# Fitting a nanobody to the helices of a Death-on-curing protein

A protein surface that mixes oily and charged side chains poses an awkward problem. Covering a leucine or isoleucine is usually favorable, but covering the glutamate next door strips away water that something must replace. The target here, a Death-on-curing family protein from the Terrabacteria group, presented such a mixture across its helices and the adjoining strand and loops.

Target sequence: MEFPTLSDVLSIHRLIVAETGGQSGLRDQGLLESALKAAENRHYYEEADVIACAATYAYHLCMAHAFIDGNKRVAAAVSETFLLINGWQLRMENVALVDMFLKIADGALLRDAIEEAFRHHAVAIGG

Starting binder, a 112-residue nanobody: EVQLVESGGGLVQAGGSLRLSCVASGINFEVYFMAWYRQPPGNERDWVATILNDKIKYADSVKGRFTVSRDNAKNTLYLQMNSLEPEDTATYYCWDTVFMIWGQGTLVTVSS

Backbone model:
Amino acid sequence: MEFPTLSDVLSIHRLIVAETGGQSGLRDQGLLESALKAAENRHYYEEADVIACAATYAYHLCMAHAFIDGNKRVAAAVSETFLLINGWQLRMENVALVDMFLKIADGALLRDAIEEAFRHHAVAIGG
Amino acid sequence: EVQLVESGGGLVQAGGSLRLSCVASGINFEVYFMAWYRQPPGNERDWVATILNDKIKYADSVKGRFTVSRDNAKNTLYLQMNSLEPEDTATYYCWDTVFMIWGQGTLVTVSS
């Protein structure tokens, strides 16, 4: 299983704020590292599969508020990139994906529900 | 506004080669987290290759025949396709994983 590095996530954030015009800046690197570790630890200790790890990224990156701006967008982009490099395509309309991440940020959609949504919409690739 | 435009498609004989280009345009766009997909006639889009910063992965069906590269100075992603087979006939799309956008596609037809 391929995990994004801290450097990968910082690059994704830079691209997002360059496009959106939001304020760049990492508020707390420790919160970011903890969010990234959450998914890796689930794989290592709980034998979580790619889909479960992707949901863990989505939840923890969205809720960590590690960046000044772009936390929801980073969470979505990291989840999509992680799924793709690990053999899954997320087949959700962009409007539905945006709505899902708004619900995550509001506390209305929790990790198990995110995982179920990803399992429903993710399609295996590379066959 | 970010846009992706593919080019380089065409008709080629089996065993031939083509190089596809995906030019990204928009304010401060970079081709770091990209993928190539293809859609054979009458079928769904299939993953071909992913470039995630310095990591590159290929579908088993194209491994050893296709090569992904990029030129960040030109905001261009390339797909070099060698030893083409009729089964490679498809519309080829580039995808940006960060902005979740598709290009318009470029048609590749491989005749036997």

A script chose the swaps and applied each round to the best design so far. All structures and outcomes were computed, and none was confirmed by experiment. Residues are numbered sequentially along each chain, without an antibody numbering scheme.

In the starting model, the binding loops CDR1 and CDR3 met over the target's I12, L15 and I16. CDR2 lay against target T81, L84 and I85 and reached toward E2 and D8, while the nanobody's framework touched target Q89, R91, I125 and G126.

## The hydrophobic contacts of CDR3 and CDR2

Round 1 tested F99N, and this binder was predicted to bind far more weakly than the starting design. In CDR3, F99 had rested against the target's L15, I16 and E19, whereas asparagine reached only E19. New framework contacts with target Q89 and R91 did not compensate. The small polar amide probably left bare a hydrophobic patch that the ring had covered.

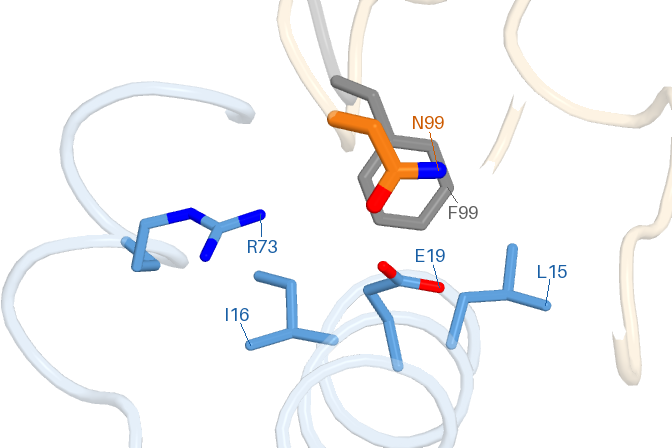
The F99N swap beside target L15, I16, E19 and R73, with the old side chain in gray, the new one in orange and target residues in blue. The close-ups each come from a single predicted structure, whose polar contacts are dashed; the text counts only contacts that most of the models share.

Round 2 made L52E in CDR2, and predicted binding moved steeply downward. The leucine had nestled against target T81 and I85; with glutamate, the binder could not be placed reliably. The new contacts were therefore unknown, though pressing a charge against a largely nonpolar surface would be expected to cost a lot.

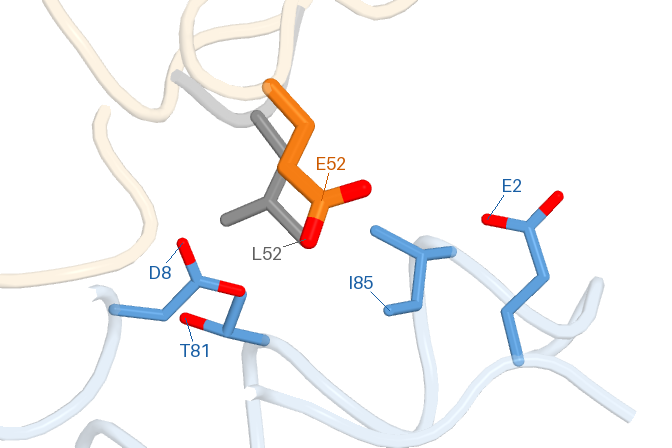
The L52E swap with target E2, D8, T81 and I85.

In round 3, modelled binding strength for A35Y/K57R/W95F/T97S seemed far lower than for the best design so far. The binder's K57, in CDR2, had touched target E2 and I85 and hydrogen-bonded to the I85 backbone. Its A35 in CDR1 and W95 and T97 in CDR3 had only grazed the target helix bearing L84. No dependable arrangement emerged for the variant, and the loss could not be assigned to any one swap.

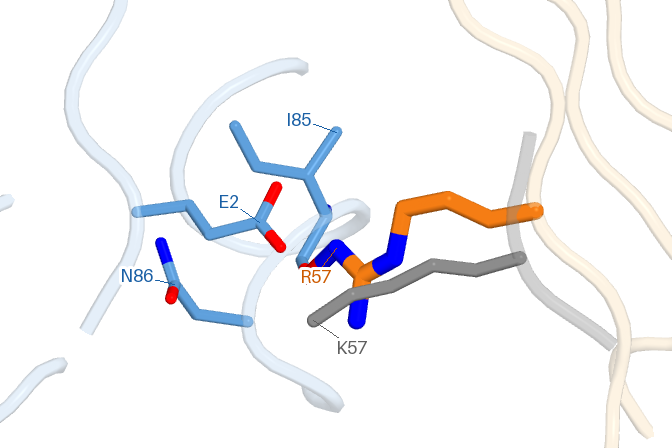
The K57R swap with target E2, I85 and N86.

## The CDR1 ring and the flanks of CDR3

With F33I in round 4, predicted binding worsened. The CDR1 phenylalanine had spanned target S11, I12 and L15. Isoleucine kept I12 and picked up target T81 but let go of the others, and the binder's N53 lost its hydrogen bond to target D8. Both side chains are oily, so the ring's breadth probably made the difference.

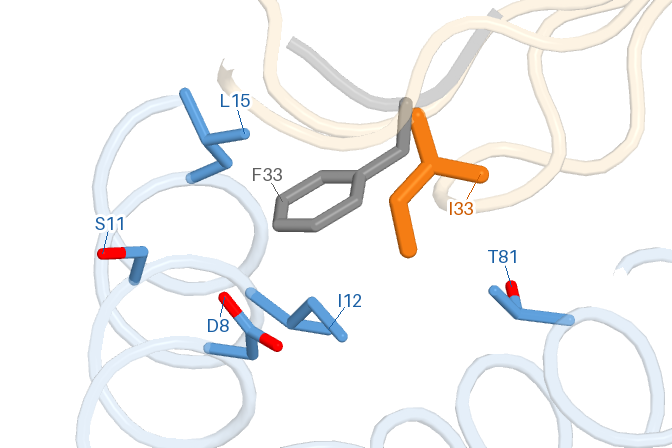
The F33I swap with target D8, S11, I12, L15 and T81.

Round 5 brought M100L, which left the modelled interaction essentially undisturbed. The CDR3 methionine had touched target A76 and L97, while leucine leaned on target E80 instead. Both made the same hydrogen bond from their backbone to target N94. This looked like an even trade, and methionine stayed.

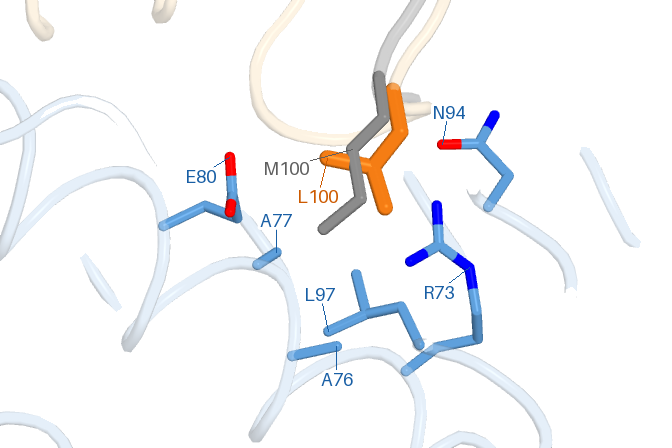
The M100L swap with target A76, E80, N94 and L97.

After T97Y in round 6, the computed affinity was far lower. This CDR3 threonine had only brushed target A77, E80, T81 and L84, and the tyrosine variant had no trustworthy placement. Light contact need not mean spare room: the gap was probably too narrow for an aromatic ring.

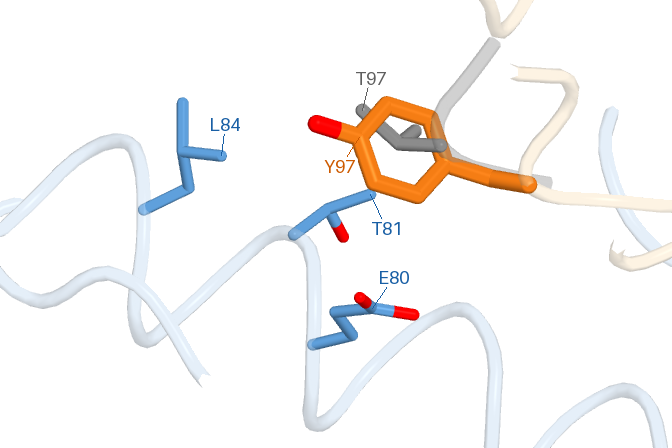
The T97Y swap with target E80, T81 and L84.

## CDR2 and the outer edge of CDR1

Round 7 tested I52's introduction along with other changes, L52I/N53K/K55R/T97V, and this binder was predicted to bind more strongly than the best design so far. In CDR2, I52 kept leucine's contacts with target T81 and I85. Where the binder's N53 had hydrogen-bonded to target D8, K53 formed a salt bridge with it and hydrogen bonds to target S7 and S11. The binder's R55 preserved the bridge to target E2 and also reached D8, I85 and the backbone of F3.

In CDR3, V97 settled against target E80 and T81, with a methyl group replacing threonine's hydroxyl. Long positive side chains plausibly suited the acidic patch, and valine the narrow gap, but their contributions were not separated. All four swaps were carried forward.

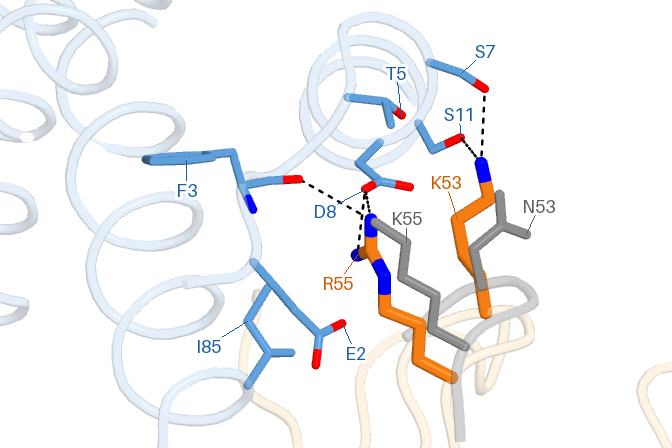
The K55R and N53K swaps with target E2, F3, S7, D8, S11 and I85.

Round 8 made F29A in CDR1, and predicted binding moved upward. Neither phenylalanine nor alanine touched the target consistently, so the contacts did not explain the gain. A29 joined the best design so far.

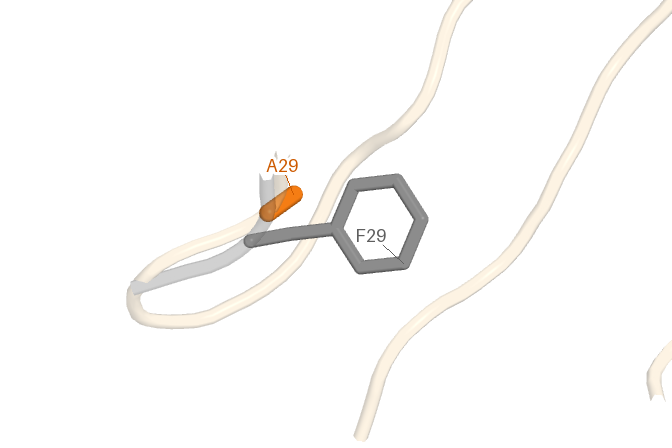
The F29A swap, with no target residue near enough to be drawn.

## Side chains facing the target helices

In round 9, modelled binding strength for F99W seemed lower than for the best design so far. The binder's F99 now lay against target L15 and E19. Tryptophan touched target I16, E19 and T20 but gave up L15, as asparagine had done. Together, these swaps suggested that covering L15 mattered more than offering a larger surface.

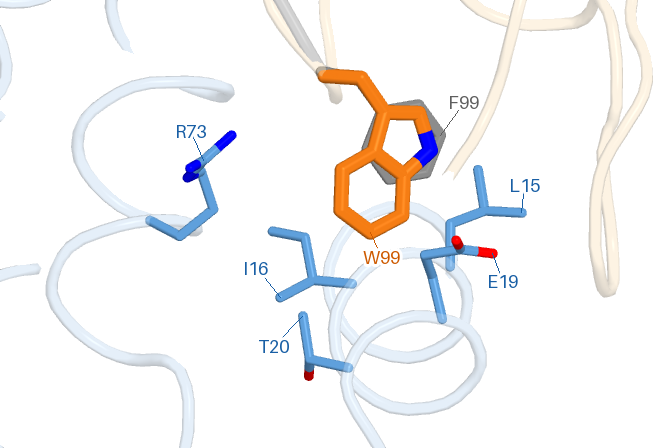
The F99W swap with target L15, I16, E19, T20 and R73.

With F33L in round 10, predicted binding worsened sharply. Like isoleucine, leucine touched target I12 and T81 and abandoned S11 and L15. Nearby, the binder's K53 lost its salt bridge to target D8 and its hydrogen bond to S7. The ring may thus have both covered the helix and helped position CDR2.

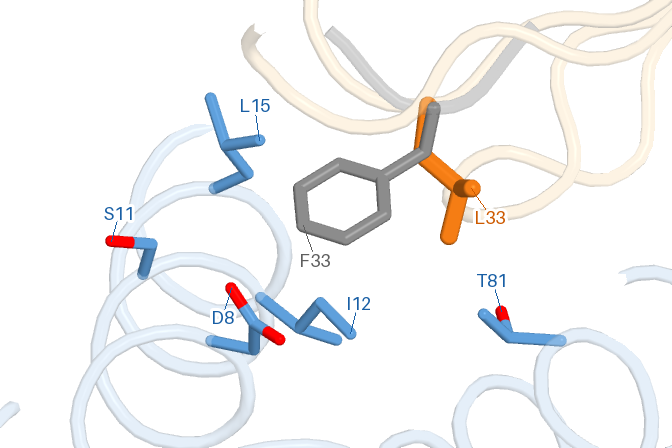
The F33L swap with target D8, S11, I12, L15 and T81.

Round 11 brought V97I, which undermined the modelled interaction. Valine had sat against target E80 and T81, while isoleucine touched E80 and L84, and the binder's R55 lost its hydrogen bond to the target's F3 backbone. A penalty for a single extra carbon fitted the earlier inference from tyrosine that space here was tight.

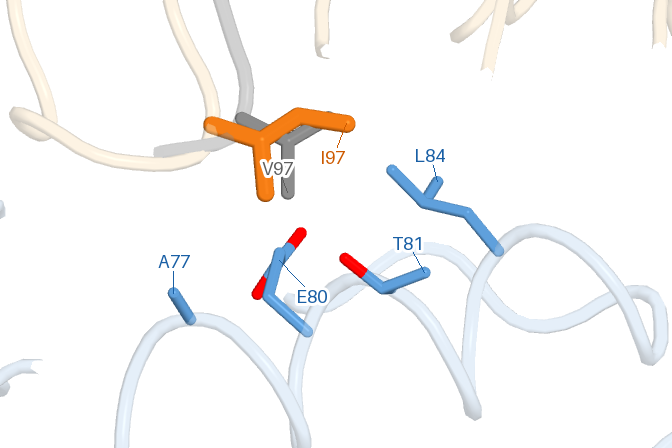
The V97I swap with target A77, E80, T81 and L84.

## Across the loops and toward the target's tail

After F33Y/K53R/R55L/F99S in round 12, the computed affinity was far lower. The binder's Y33 kept target I12 and L15 but lost S11, and its R53 kept the bridge to target D8 without lysine's hydrogen bonds to the serines. Leucine at 55 touched target I85 in place of arginine's polar links to F3 and D8. Serine at 99 hydrogen-bonded to target E19 but left L15. Polar and hydrophobic contacts thinned together, so no single cause could be picked out.

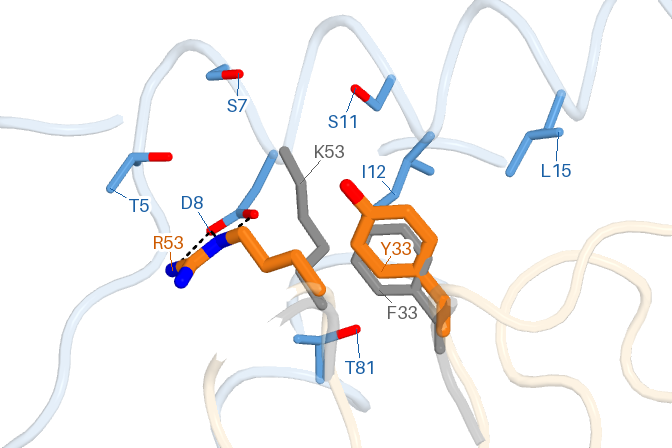
The F33Y and K53R swaps with target S7, D8, S11, I12 and L15.

Round 13 tested I52L/R55G/V98A/F99N, and this binder was predicted to bind far more weakly than the best design so far. Its placement was too uncertain to read new contacts. Leucine had already served at 52 in the starting design, but glycine removed the side chain that bridged to target D8. The CDR3 swaps shrank residues that had covered target I12, L15 and I16. F99N had been costly alone and probably contributed again.

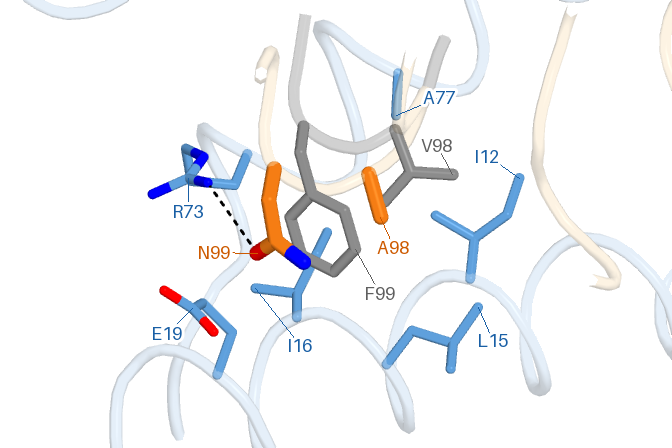
The V98A and F99N swaps with target I12, L15, I16 and E19.

Round 14 made A59T, and predicted binding moved in neither direction to any clear degree. At the far end of CDR2, alanine and threonine alike only skimmed G126 in the target's tail. Such a peripheral position apparently had little to gain or lose from the swap, and alanine stayed.

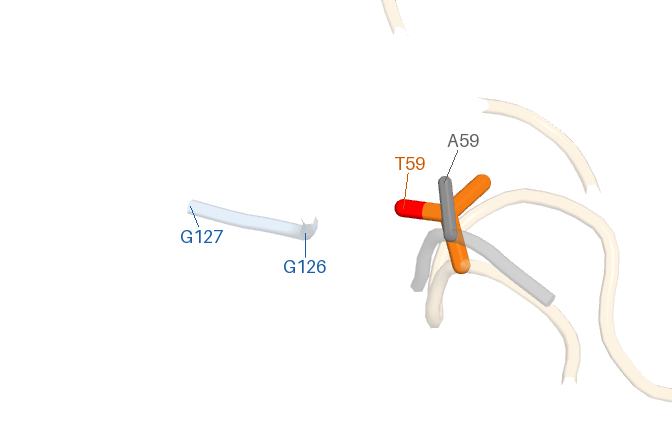
The A59T swap with target G126 and G127.

In round 15, modelled binding strength for F33Y/I52L/V97A/V98A seemed far lower than for the best design so far. Tyrosine retained the ring's contacts and added target D8, but the binder's K53 lost its salt bridge to that same aspartate. Leucine at 52 still met target T81 and I85. In CDR3, A97 withdrew from target E80 and only grazed A77 and T81, while A98 kept target L15 but lost I12 and I16. The looser CDR3 fit, the broken bridge or both could have been responsible.

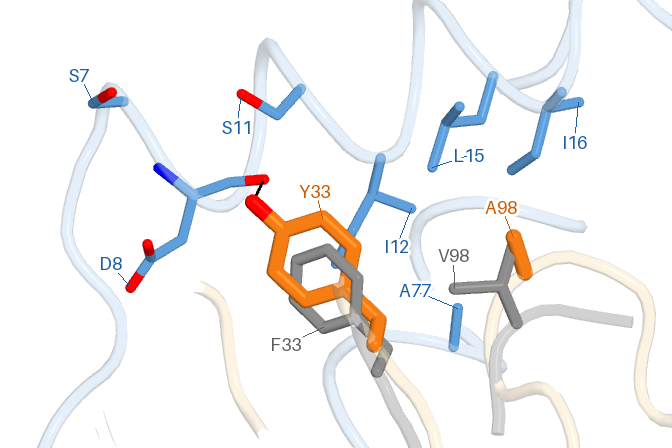
The F33Y and V98A swaps with target D8, S11, I12, L15 and I16.

## Around the target helix from E80 to I85

With M100R in round 16, predicted binding improved. Methionine had touched target L97 and bonded through its backbone to N94. Arginine still lay against L97, hydrogen-bonded to target N94 and the backbone of M92, and formed a salt bridge with target E80. Its hydrocarbon stem seemed to stand in for methionine while its charged tip found partners that leucine could not bond with. R100 was carried forward.

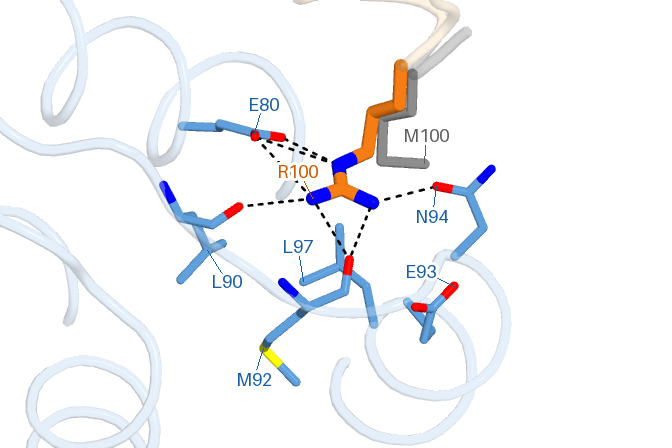
The M100R swap with target E80, M92, N94 and L97.

Round 17 brought F33M/A35V/I52V/R55K, which undermined the modelled interaction. Of the ring's target contacts, methionine at 33 kept only I12. Valine at 52 held target T81 but lost I85, and lysine at 55 did not maintain the bridge to target D8. Valine at 35, like alanine, hardly met target L84. Reduced reach at several positions was a plausible explanation, though none was isolated.

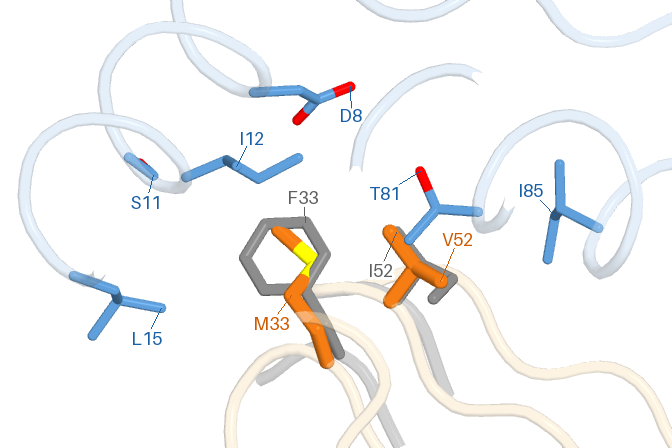
The F33M and I52V swaps with target S11, I12, L15, T81 and I85.

## The whole interface

The best design overall came from round 16 and carried F29A/L52I/N53K/K55R/T97V/M100R. It was predicted to bind far more strongly than the start, with a confidently modelled interface.

Final sequence: EVQLVESGGGLVQAGGSLRLSCVASGINAEVYFMAWYRQPPGNERDWVATIIKDRIKYADSVKGRFTVSRDNAKNTLYLQMNSLEPEDTATYYCWDVVFRIWGQGTLVTVSS

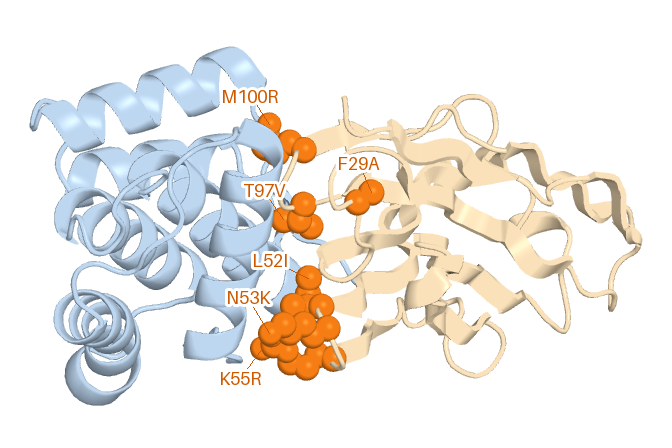
The whole final complex, with the target in pale blue, the binder in pale orange and side chains that differ from the start as orange spheres.

The predictions favored a closely fitted hydrophobic center. Phenylalanine was preferred at binder positions 33 and 99, both covering target L15, with V98 beside them on target I12, L15 and I16. Valine suited the narrow space at binder position 97, and leucine or isoleucine at 52 covered target T81 and I85. Alanine was also preferred to phenylalanine at binder position 29, for reasons the contacts did not reveal.

Around that center, the predictions favored long, positively charged side chains facing the target's acids. The clearest case was the binder's R100 against target E80. Its K53 and R55 against target D8 followed the same logic, although they arrived as part of a group.

The changes to avoid, by these predictions, were aliphatic replacements for the ring at binder position 33, a small polar residue or tryptophan at 99, a negative charge at 52, and side chains larger than valine at 97. Combinations that trimmed the CDR3 valines to alanine or gave up the binder's R55 also fared poorly.